Q: How can a binder grip a surface where exposed strand backbone and nonpolar side chains lie among charged ones? That is the problem posed by this site on a structural protein from Caudoviricetes.

The target is: MGKPRMQLQELLKQIAANVYFQPPNNTQMKYPCIIYNREATDTEFADNSPYRHTKRYSVTVIDKNPDSPIPDKVAQLPMCAHNRFFVNDGLNHDVFSLYF

The starting minibinder, 93 residues long, is: SALRRRLEGAVRELLRFPGGARLVEELLRIAEESRGDYERFNEAAERVTEAAIFLDPEAHAKFMRASVLLARLYAGDRRAAIEVLERQLREAS

Predicted complex (target, then binder):
Amino acid sequence: MGKPRMQLQELLKQIAANVYFQPPNNTQMKYPCIIYNREATDTEFADNSPYRHTKRYSVTVIDKNPDSPIPDKVAQLPMCAHNRFFVNDGLNHDVFSLYF
Amino acid sequence: SALRRRLEGAVRELLRFPGGARLVEELLRIAEESRGDYERFNEAAERVTEAAIFLDPEAHAKFMRASVLLARLYAGDRRAAIEVLERQLREAS
């Protein structure tokens, strides 16, 4: 079942001022920000998995500051794993999986 | 650089945990075997970081912070990233 999404929203807002859940493609973003999306819940295949009772989210931190402290803080959340980093249009992106 | 120094500190903190050296050695192996292919580095590192979710909470947090910093440094300066890991392992042994 996982925890309520609004608890995750509040948690991420403690880390960054701009937090967007599944924003439409035409959203005008304010940076730095955290964007997160609910991923498919295939937890039924993992009934005995340690991920039982959580939802999986993709969490992306976007910041033009190469020394941003935001990815460090997100990386240290429980049940969070850093997937990758890349730069696009001068913006630093850090992508995480987060089970909440 | 500030990024290099941050990675050095993060790795040093990780090495203070039981099993930390093994984790740092795994990151070094991945960095070397990827041979500057950033996509291969990300794919290999992702498998290790996903498995690390099950570590003790403090070790998990330190490992993830080191992983974030390593990915950034590797993307810009692979040689510097490898040198940091090698140096920290030598100083810990």

A: Binder helices 3 and 4 cover the target's Met79 to Phe85 stretch, with salt bridges around it. All structures and outcomes here are computed, not measured, so real binding may differ. Each round edits the best design so far, called the parent sequence.

Q: What does p.Arg6Leu/p.Asn42Gln/p.Ile53Val/p.Ala61Met do?

A: It is predicted to destabilize the complex greatly. In the parent sequence, binder Arg6 pairs with target Asp67 and Asp72, and binder Ile53 rests against target Met79, Cys80, Ala81 and Tyr99. Losing charge and bulk may hurt, but the variant cannot be placed reliably.

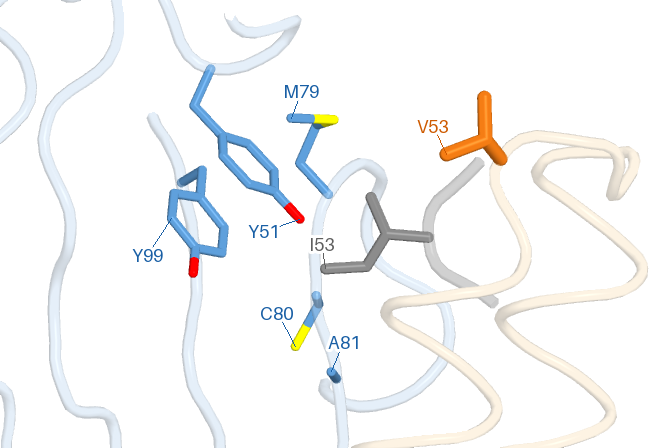
Here p.Ile53Val is overlaid on the parent pose, with the old side chain gray, the new one orange, and target residues including Met79 and Tyr99 blue. Dashes in these pictures mark polar contacts in a single prediction; the description keeps to bonds found in a majority of the models.

Q: And p.Thr49Leu/p.Ala61Gln/p.Arg65His?

A: That variant is predicted to bind far more weakly. Its position is uncertain, but leucine cannot reproduce the side-chain hydrogen bond from binder Thr49 to the target's His82 backbone. Histidine may also poorly replace binder Arg65 opposite target Asp72.

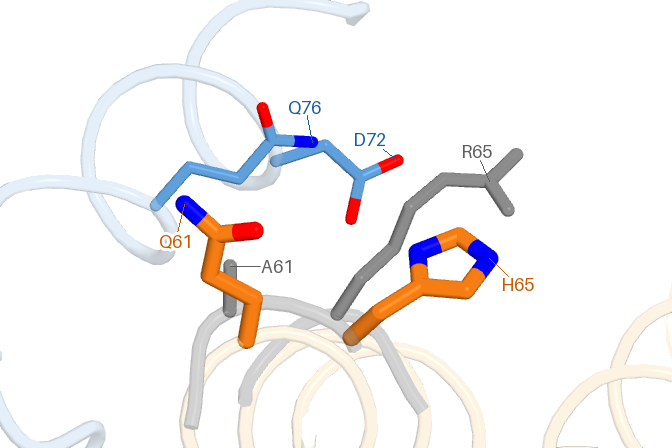
The edits p.Arg65His/p.Ala61Gln appear with target Asp72 and Gln76.

Q: How about p.Glu50Phe/p.Ile53Trp/p.His60Tyr/p.Ala61His?

A: It is computed to be highly unfavorable. Binder Glu50 originally pairs with target Arg56 and hydrogen-bonds to target Ser97 and Tyr99, which phenylalanine cannot do. The larger rings might also crowd the interface, though no dependable structure confirms this.

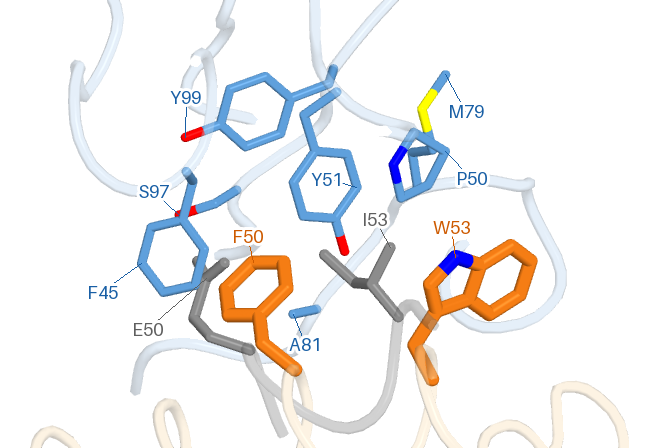
Target Tyr51, Met79 and Tyr99 accompany p.Glu50Phe/p.Ile53Trp.

Q: What comes of p.Arg6Ser/p.Asn42Asp/p.Ile53Val/p.Val68Tyr?

A: It is predicted to diminish binding sharply. Binder Val68, on helix 4, fits against target His82 and Phe96, where tyrosine may be too large. The binder's Arg6 charge also goes, and the new arrangement is unresolved.

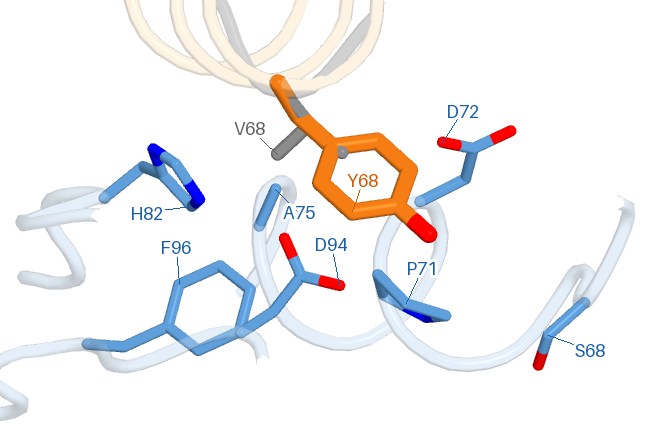
Overlaid on the parent pose, p.Val68Tyr appears with target Pro71, His82 and Phe96.

Q: What about p.Ala45Ser/p.Glu46Gln/p.Ile53Leu/p.Ala61Tyr?

A: This set is predicted to destabilize the complex severely. Binder Leu53 keeps isoleucine's partners and adds target Tyr51, while binder Tyr61 hydrogen-bonds to target Gln76. However, binder Arg6 loses target Asp67, and binder Glu50 leaves target Ala81. These mixed changes do not explain so large a drop.

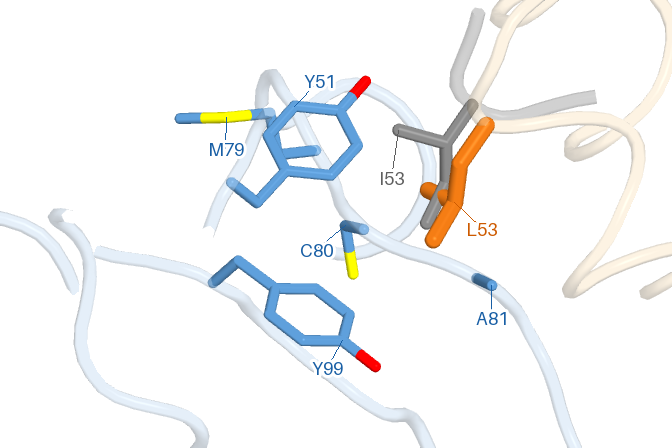
The edit p.Ile53Leu is shown with target Tyr51, Met79 and Tyr99.

Q: And p.Ile53Tyr/p.Ser67Thr/p.Val68Thr/p.Ala71His?

A: It is predicted to bind much more weakly. With no trustworthy placement, one can only infer that polar groups or extra bulk disturb the nonpolar contacts of binder Ile53 and Val68.

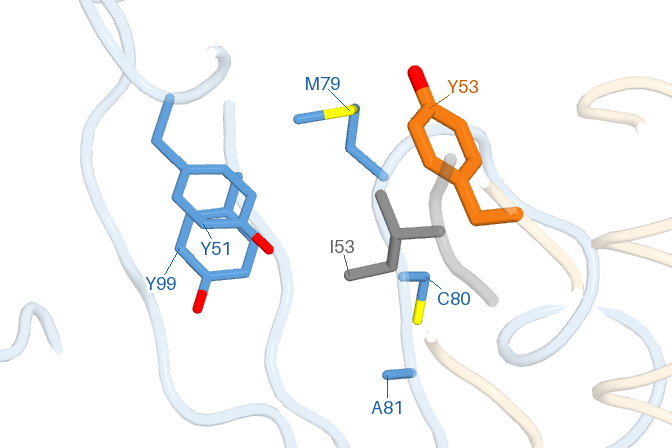
Target Met79, Ala81 and Tyr99 are drawn with p.Ile53Tyr, overlaid on the parent pose.

Q: How does p.Arg6Gln/p.Glu46Arg/p.Glu50Pro fare?

A: It is computed to be very unfavorable. Binder Arg6 and Glu50 both give up the charges behind their salt bridges, and proline may distort helix 3. The resulting geometry is uncertain.

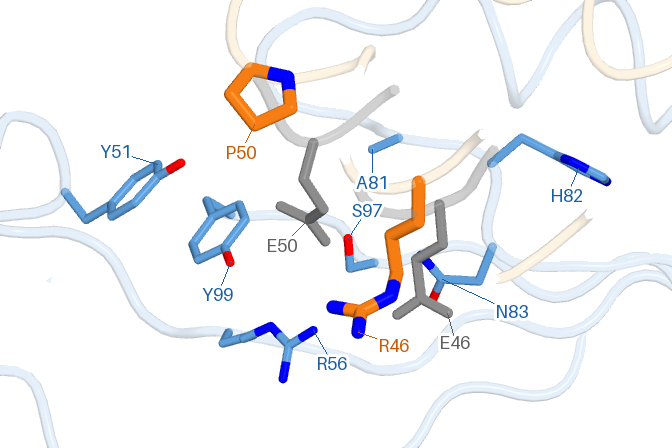
On the parent pose, p.Glu50Pro/p.Glu46Arg appears with target Arg56, Asn83 and Ser97.

Q: What follows from p.Tyr38Ala/p.Asn42Thr/p.Val68Ser?

A: These edits are predicted to diminish binding greatly. Binder Tyr38 lies against target Phe85 and hydrogen-bonds to its backbone. Shrinking it along with binder Val68 probably removes useful surface, although the variant has no reliable fit to inspect.

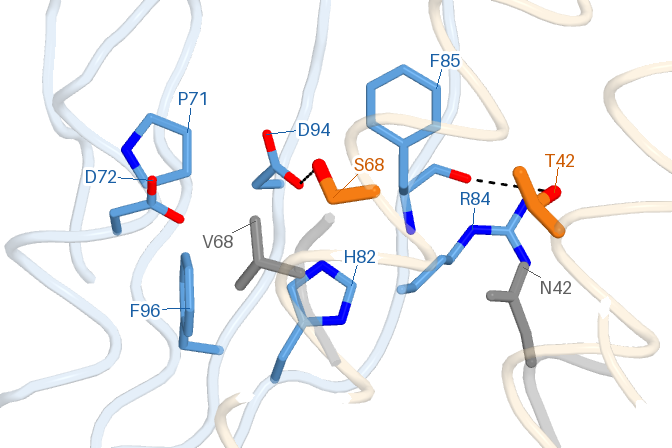
The edits p.Val68Ser/p.Asn42Thr are shown with target His82, Arg84 and Phe96.

Q: And p.Ile53Ala/p.Ala61Glu/p.Leu69Val?

A: That combination is predicted to destabilize the complex strongly. Alanine may leave a gap beside target Met79, and glutamate adds negative charge near target Gln76. Both explanations are tentative because the binder's location is unclear.

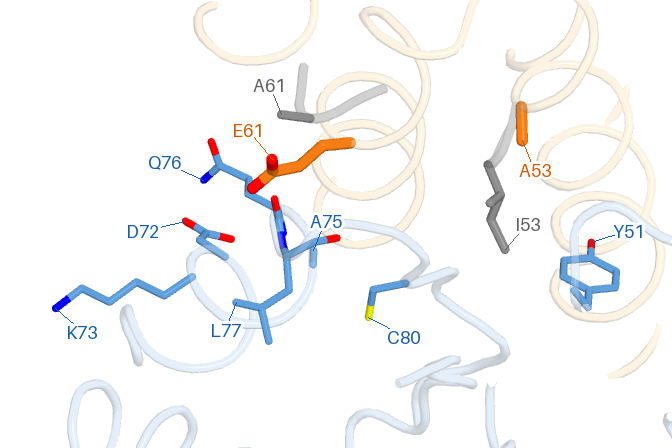
Target Tyr51, Gln76 and Cys80 accompany p.Ile53Ala/p.Ala61Glu, overlaid on the parent pose.

Q: What does p.Glu46Met/p.Glu50Arg/p.Ile53Met give?

A: The variant is predicted to bind far more weakly. Both methionines preserve the earlier packing, but binder Arg50 loses glutamate's polar contacts and sits near the positive target Arg56. That charge reversal is a plausible cause.

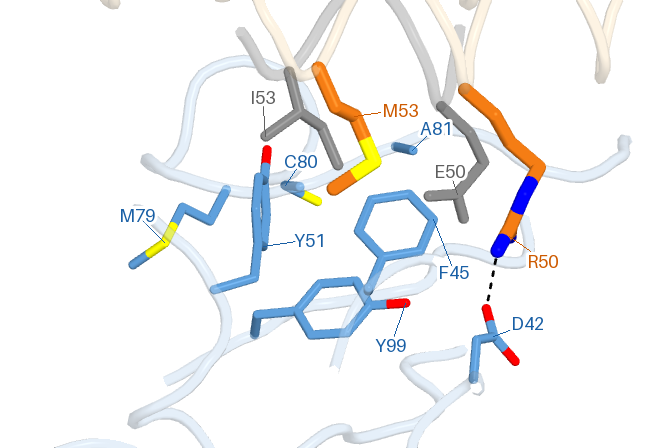
The edits p.Ile53Met/p.Glu50Arg appear with target Phe45, Tyr51 and Tyr99.

Q: How about p.Glu39Asp/p.Glu50Leu/p.Leu69Met?

A: It is computed to be strongly unfavorable. The shorter binder Asp39 only grazes target Arg84, losing a salt bridge. Binder Leu50 touches target Tyr99 but makes none of glutamate's polar contacts. Either loss could matter.

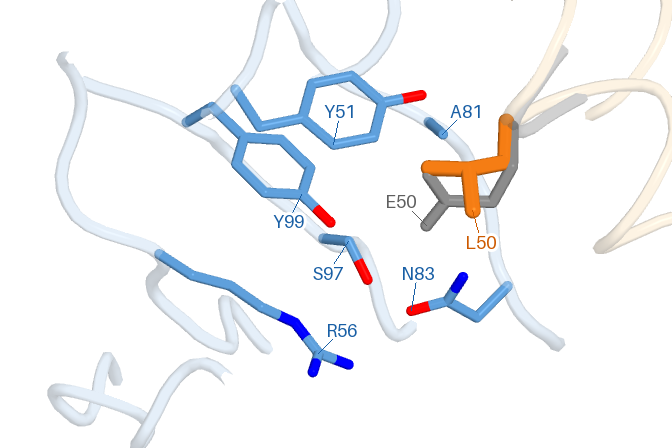
Target Arg56, Ser97 and Tyr99 are drawn with p.Glu50Leu.

Q: And p.Glu43Arg/p.Glu46Arg/p.Thr49Ser/p.His60Lys?

A: This set is predicted to stabilize the complex and becomes the parent sequence. Binder His60 hydrogen-bonds to the backbone of target Cys80, whereas its replacement also reaches the backbones of target Ala75 and Leu77. Lysine's flexible chain and ammonium group plausibly suit clustered carbonyls. Binder Ser49 keeps the backbone bond to target His82, and binder Ser67 gains a hydrogen bond to that residue. The gain comes despite binder Arg46 approaching target Arg56, and no single edit can be credited.

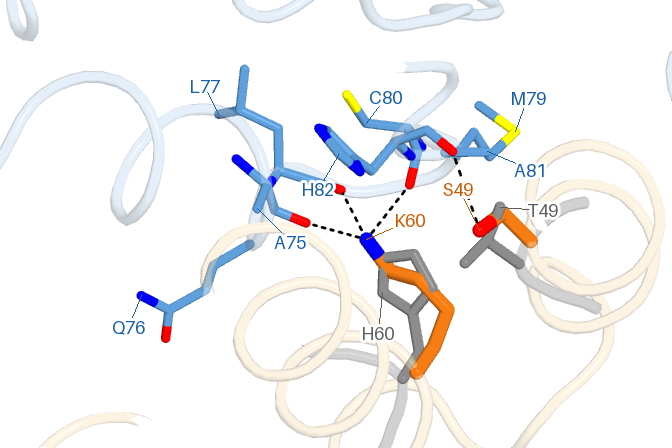
The edits p.His60Lys/p.Thr49Ser appear with target Ala75, Leu77, Cys80 and His82.

Q: What about p.Asn42Thr/p.Ser49Ala/p.Glu50Arg/p.Ala61Tyr?

A: It is predicted to diminish binding severely. No clear arrangement emerges, but binder position 49 loses the hydroxyl that holds target His82, and arginine at binder position 50 may again repel target Arg56.

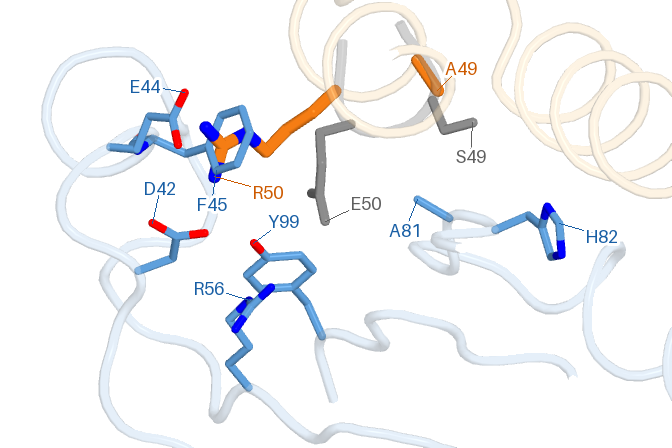
On the parent pose, p.Glu50Arg/p.Ser49Ala is shown with target Arg56 and His82.

Q: How does p.Ile53Leu/p.Lys60Arg/p.Val68Leu fare?

A: It is predicted to bind more weakly. Both leucines broaden their contacts, but binder Arg60 keeps only target Leu77 among lysine's backbone partners, and binder Ser67 loses its bond to target His82. The lost hydrogen bonds may outweigh the added packing.

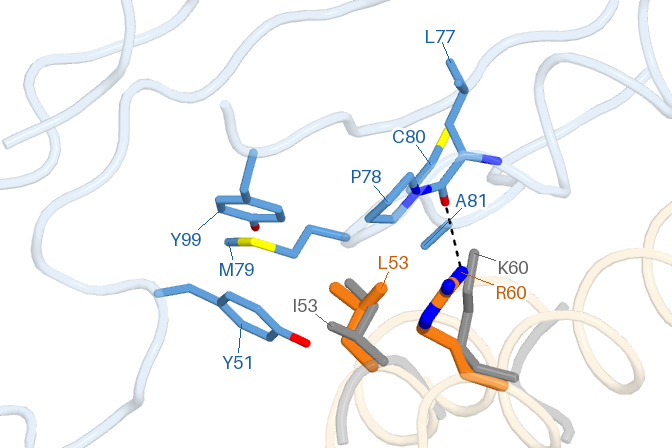
Target Leu77, Met79 and Cys80 accompany p.Ile53Leu/p.Lys60Arg.

Q: And p.Tyr38Phe/p.Met64Phe/p.Ala71Pro/p.Arg72Glu?

A: That is computed to be highly unfavorable. Binder Arg72 leans on target Phe85 and pairs with target Asp94, which glutamate would likely repel. Proline may also disrupt helix 4, and binder Phe38 lacks tyrosine's hydroxyl. The structure is too uncertain to separate these possibilities.

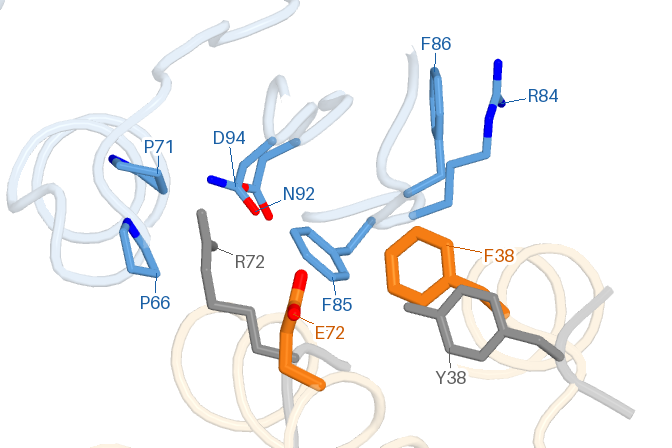
Overlaid on the parent pose, p.Arg72Glu/p.Tyr38Phe appears with target Phe85 and Asp94.

Q: What comes of p.Ala2Arg/p.Ala45Ser/p.Glu50Gln?

A: It is predicted to boost binding, and all three edits enter the parent sequence. Binder Arg2, on helix 1, forms a new salt bridge with target Asp67. Binder Gln50 gives up target Arg56 and Tyr99 but hydrogen-bonds to target Asn83 and Ser97, suggesting that a neutral polar group can serve here. Binder Ser45 makes no lasting target contact.

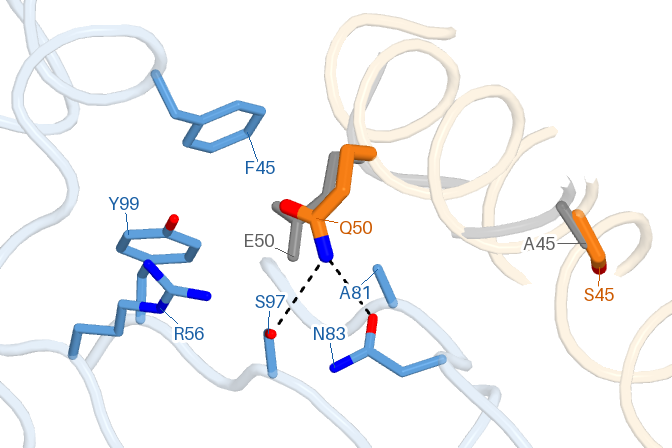
The edits p.Glu50Gln/p.Ala45Ser are shown with target Arg56, Asn83 and Ser97.

Q: How about p.Arg2Leu/p.Arg46Ser/p.Leu69Gly?

A: It is computed to be roughly neutral, so the parent sequence stays. Binder Leu2 touches target Asp67 without a salt bridge, while binder Ser46 still meets target Asn83 and removes a positive charge near target Arg56. These effects may cancel, or each may be small.

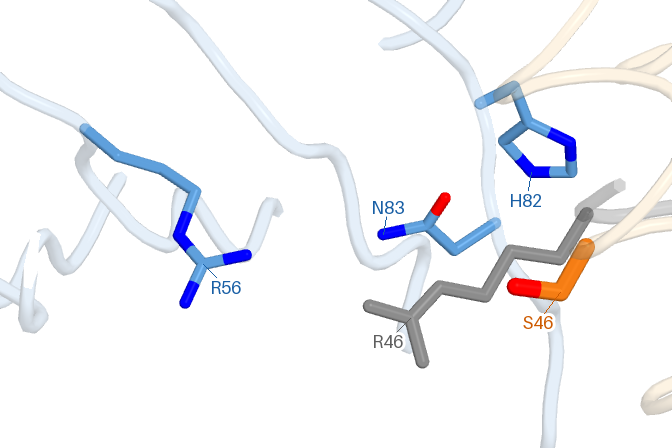
Target Arg56, His82 and Asn83 are drawn with p.Arg46Ser.

Q: What does p.Tyr38Arg/p.Glu39His/p.Asn42Asp/p.Arg72Met do?

A: It is predicted to destabilize the complex greatly. The replaced side chains hold target Arg84, Phe85 and Asp94, so this whole region may lose its grip, though the variant cannot be positioned with confidence.

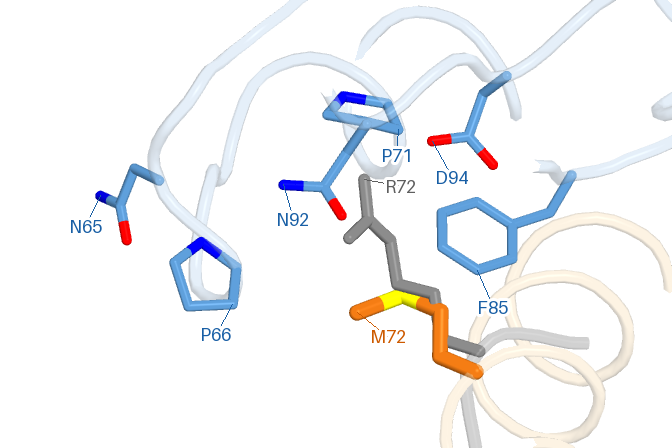
On the parent pose, p.Arg72Met appears with target Pro66, Phe85 and Asp94.

Q: And p.Asn42Thr/p.Ile53Leu/p.Arg65Leu?

A: This variant is predicted to bind more tightly and becomes the parent sequence. Binder Leu53 retains target Tyr51, Ala81 and Tyr99 while adding target Met79 and Cys80. Binder Thr42 still meets target Arg84, and binder Leu65 stays against target Asp72 and Gln76 without the salt bridge. Binder Gln50 loses target Phe45 and Ser97. Fuller nonpolar packing may compensate, but binder Leu53 also occurs in two rejected variants, so its context probably matters.

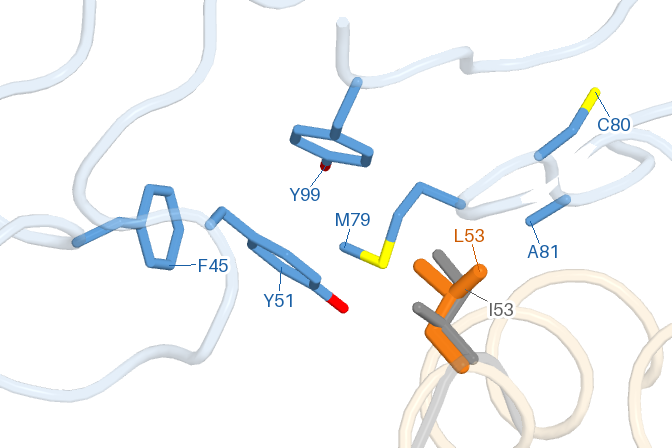
The edit p.Ile53Leu is shown with target Tyr51, Met79, Cys80 and Tyr99.

Q: Which design is best overall?

A: That one, which is predicted to bind far more tightly than the start, with a confidently modelled interface. It carries p.Ala2Arg/p.Asn42Thr/p.Glu43Arg/p.Ala45Ser/p.Glu46Arg/p.Thr49Ser/p.Glu50Gln/p.Ile53Leu/p.His60Lys/p.Arg65Leu.

Its sequence is: SRLRRRLEGAVRELLRFPGGARLVEELLRIAEESRGDYERFTRASRRVSQAALFLDPEAKAKFMLASVLLARLYAGDRRAAIEVLERQLREAS

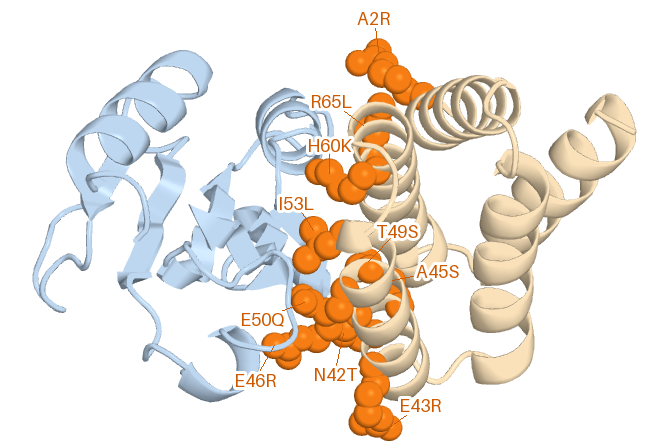
The whole complex shows the target in pale blue and the binder in pale orange, with side chains that differ from the start as orange spheres.

Q: What does this target want from a binder?

A: The predictions favor hydrogen bonds to the target backbone surrounded by nonpolar packing. That means a small hydroxyl at binder position 49 for target His82, binder Lys60 for target Ala75, Leu77 and Cys80, and binder Tyr38 for target Phe85. The binder's packing comes from leucine or isoleucine at position 53, with Phe54, Met64 and Val68.

They also favor keeping binder Arg6 opposite target Asp67 and Asp72, binder Glu39 opposite target Arg84, and binder Arg72 opposite target Asp94. Binder position 50 does best with glutamine or glutamate, although neither it nor binder Arg2 is among the final design's main contacts.

Because edits always come in groups, the cautions are inferences. On the binder, the predictions favor avoiding arginine or nonpolar residues at position 50, small or aromatic residues at 53, polar residues at 68, and proline within the contacting helices.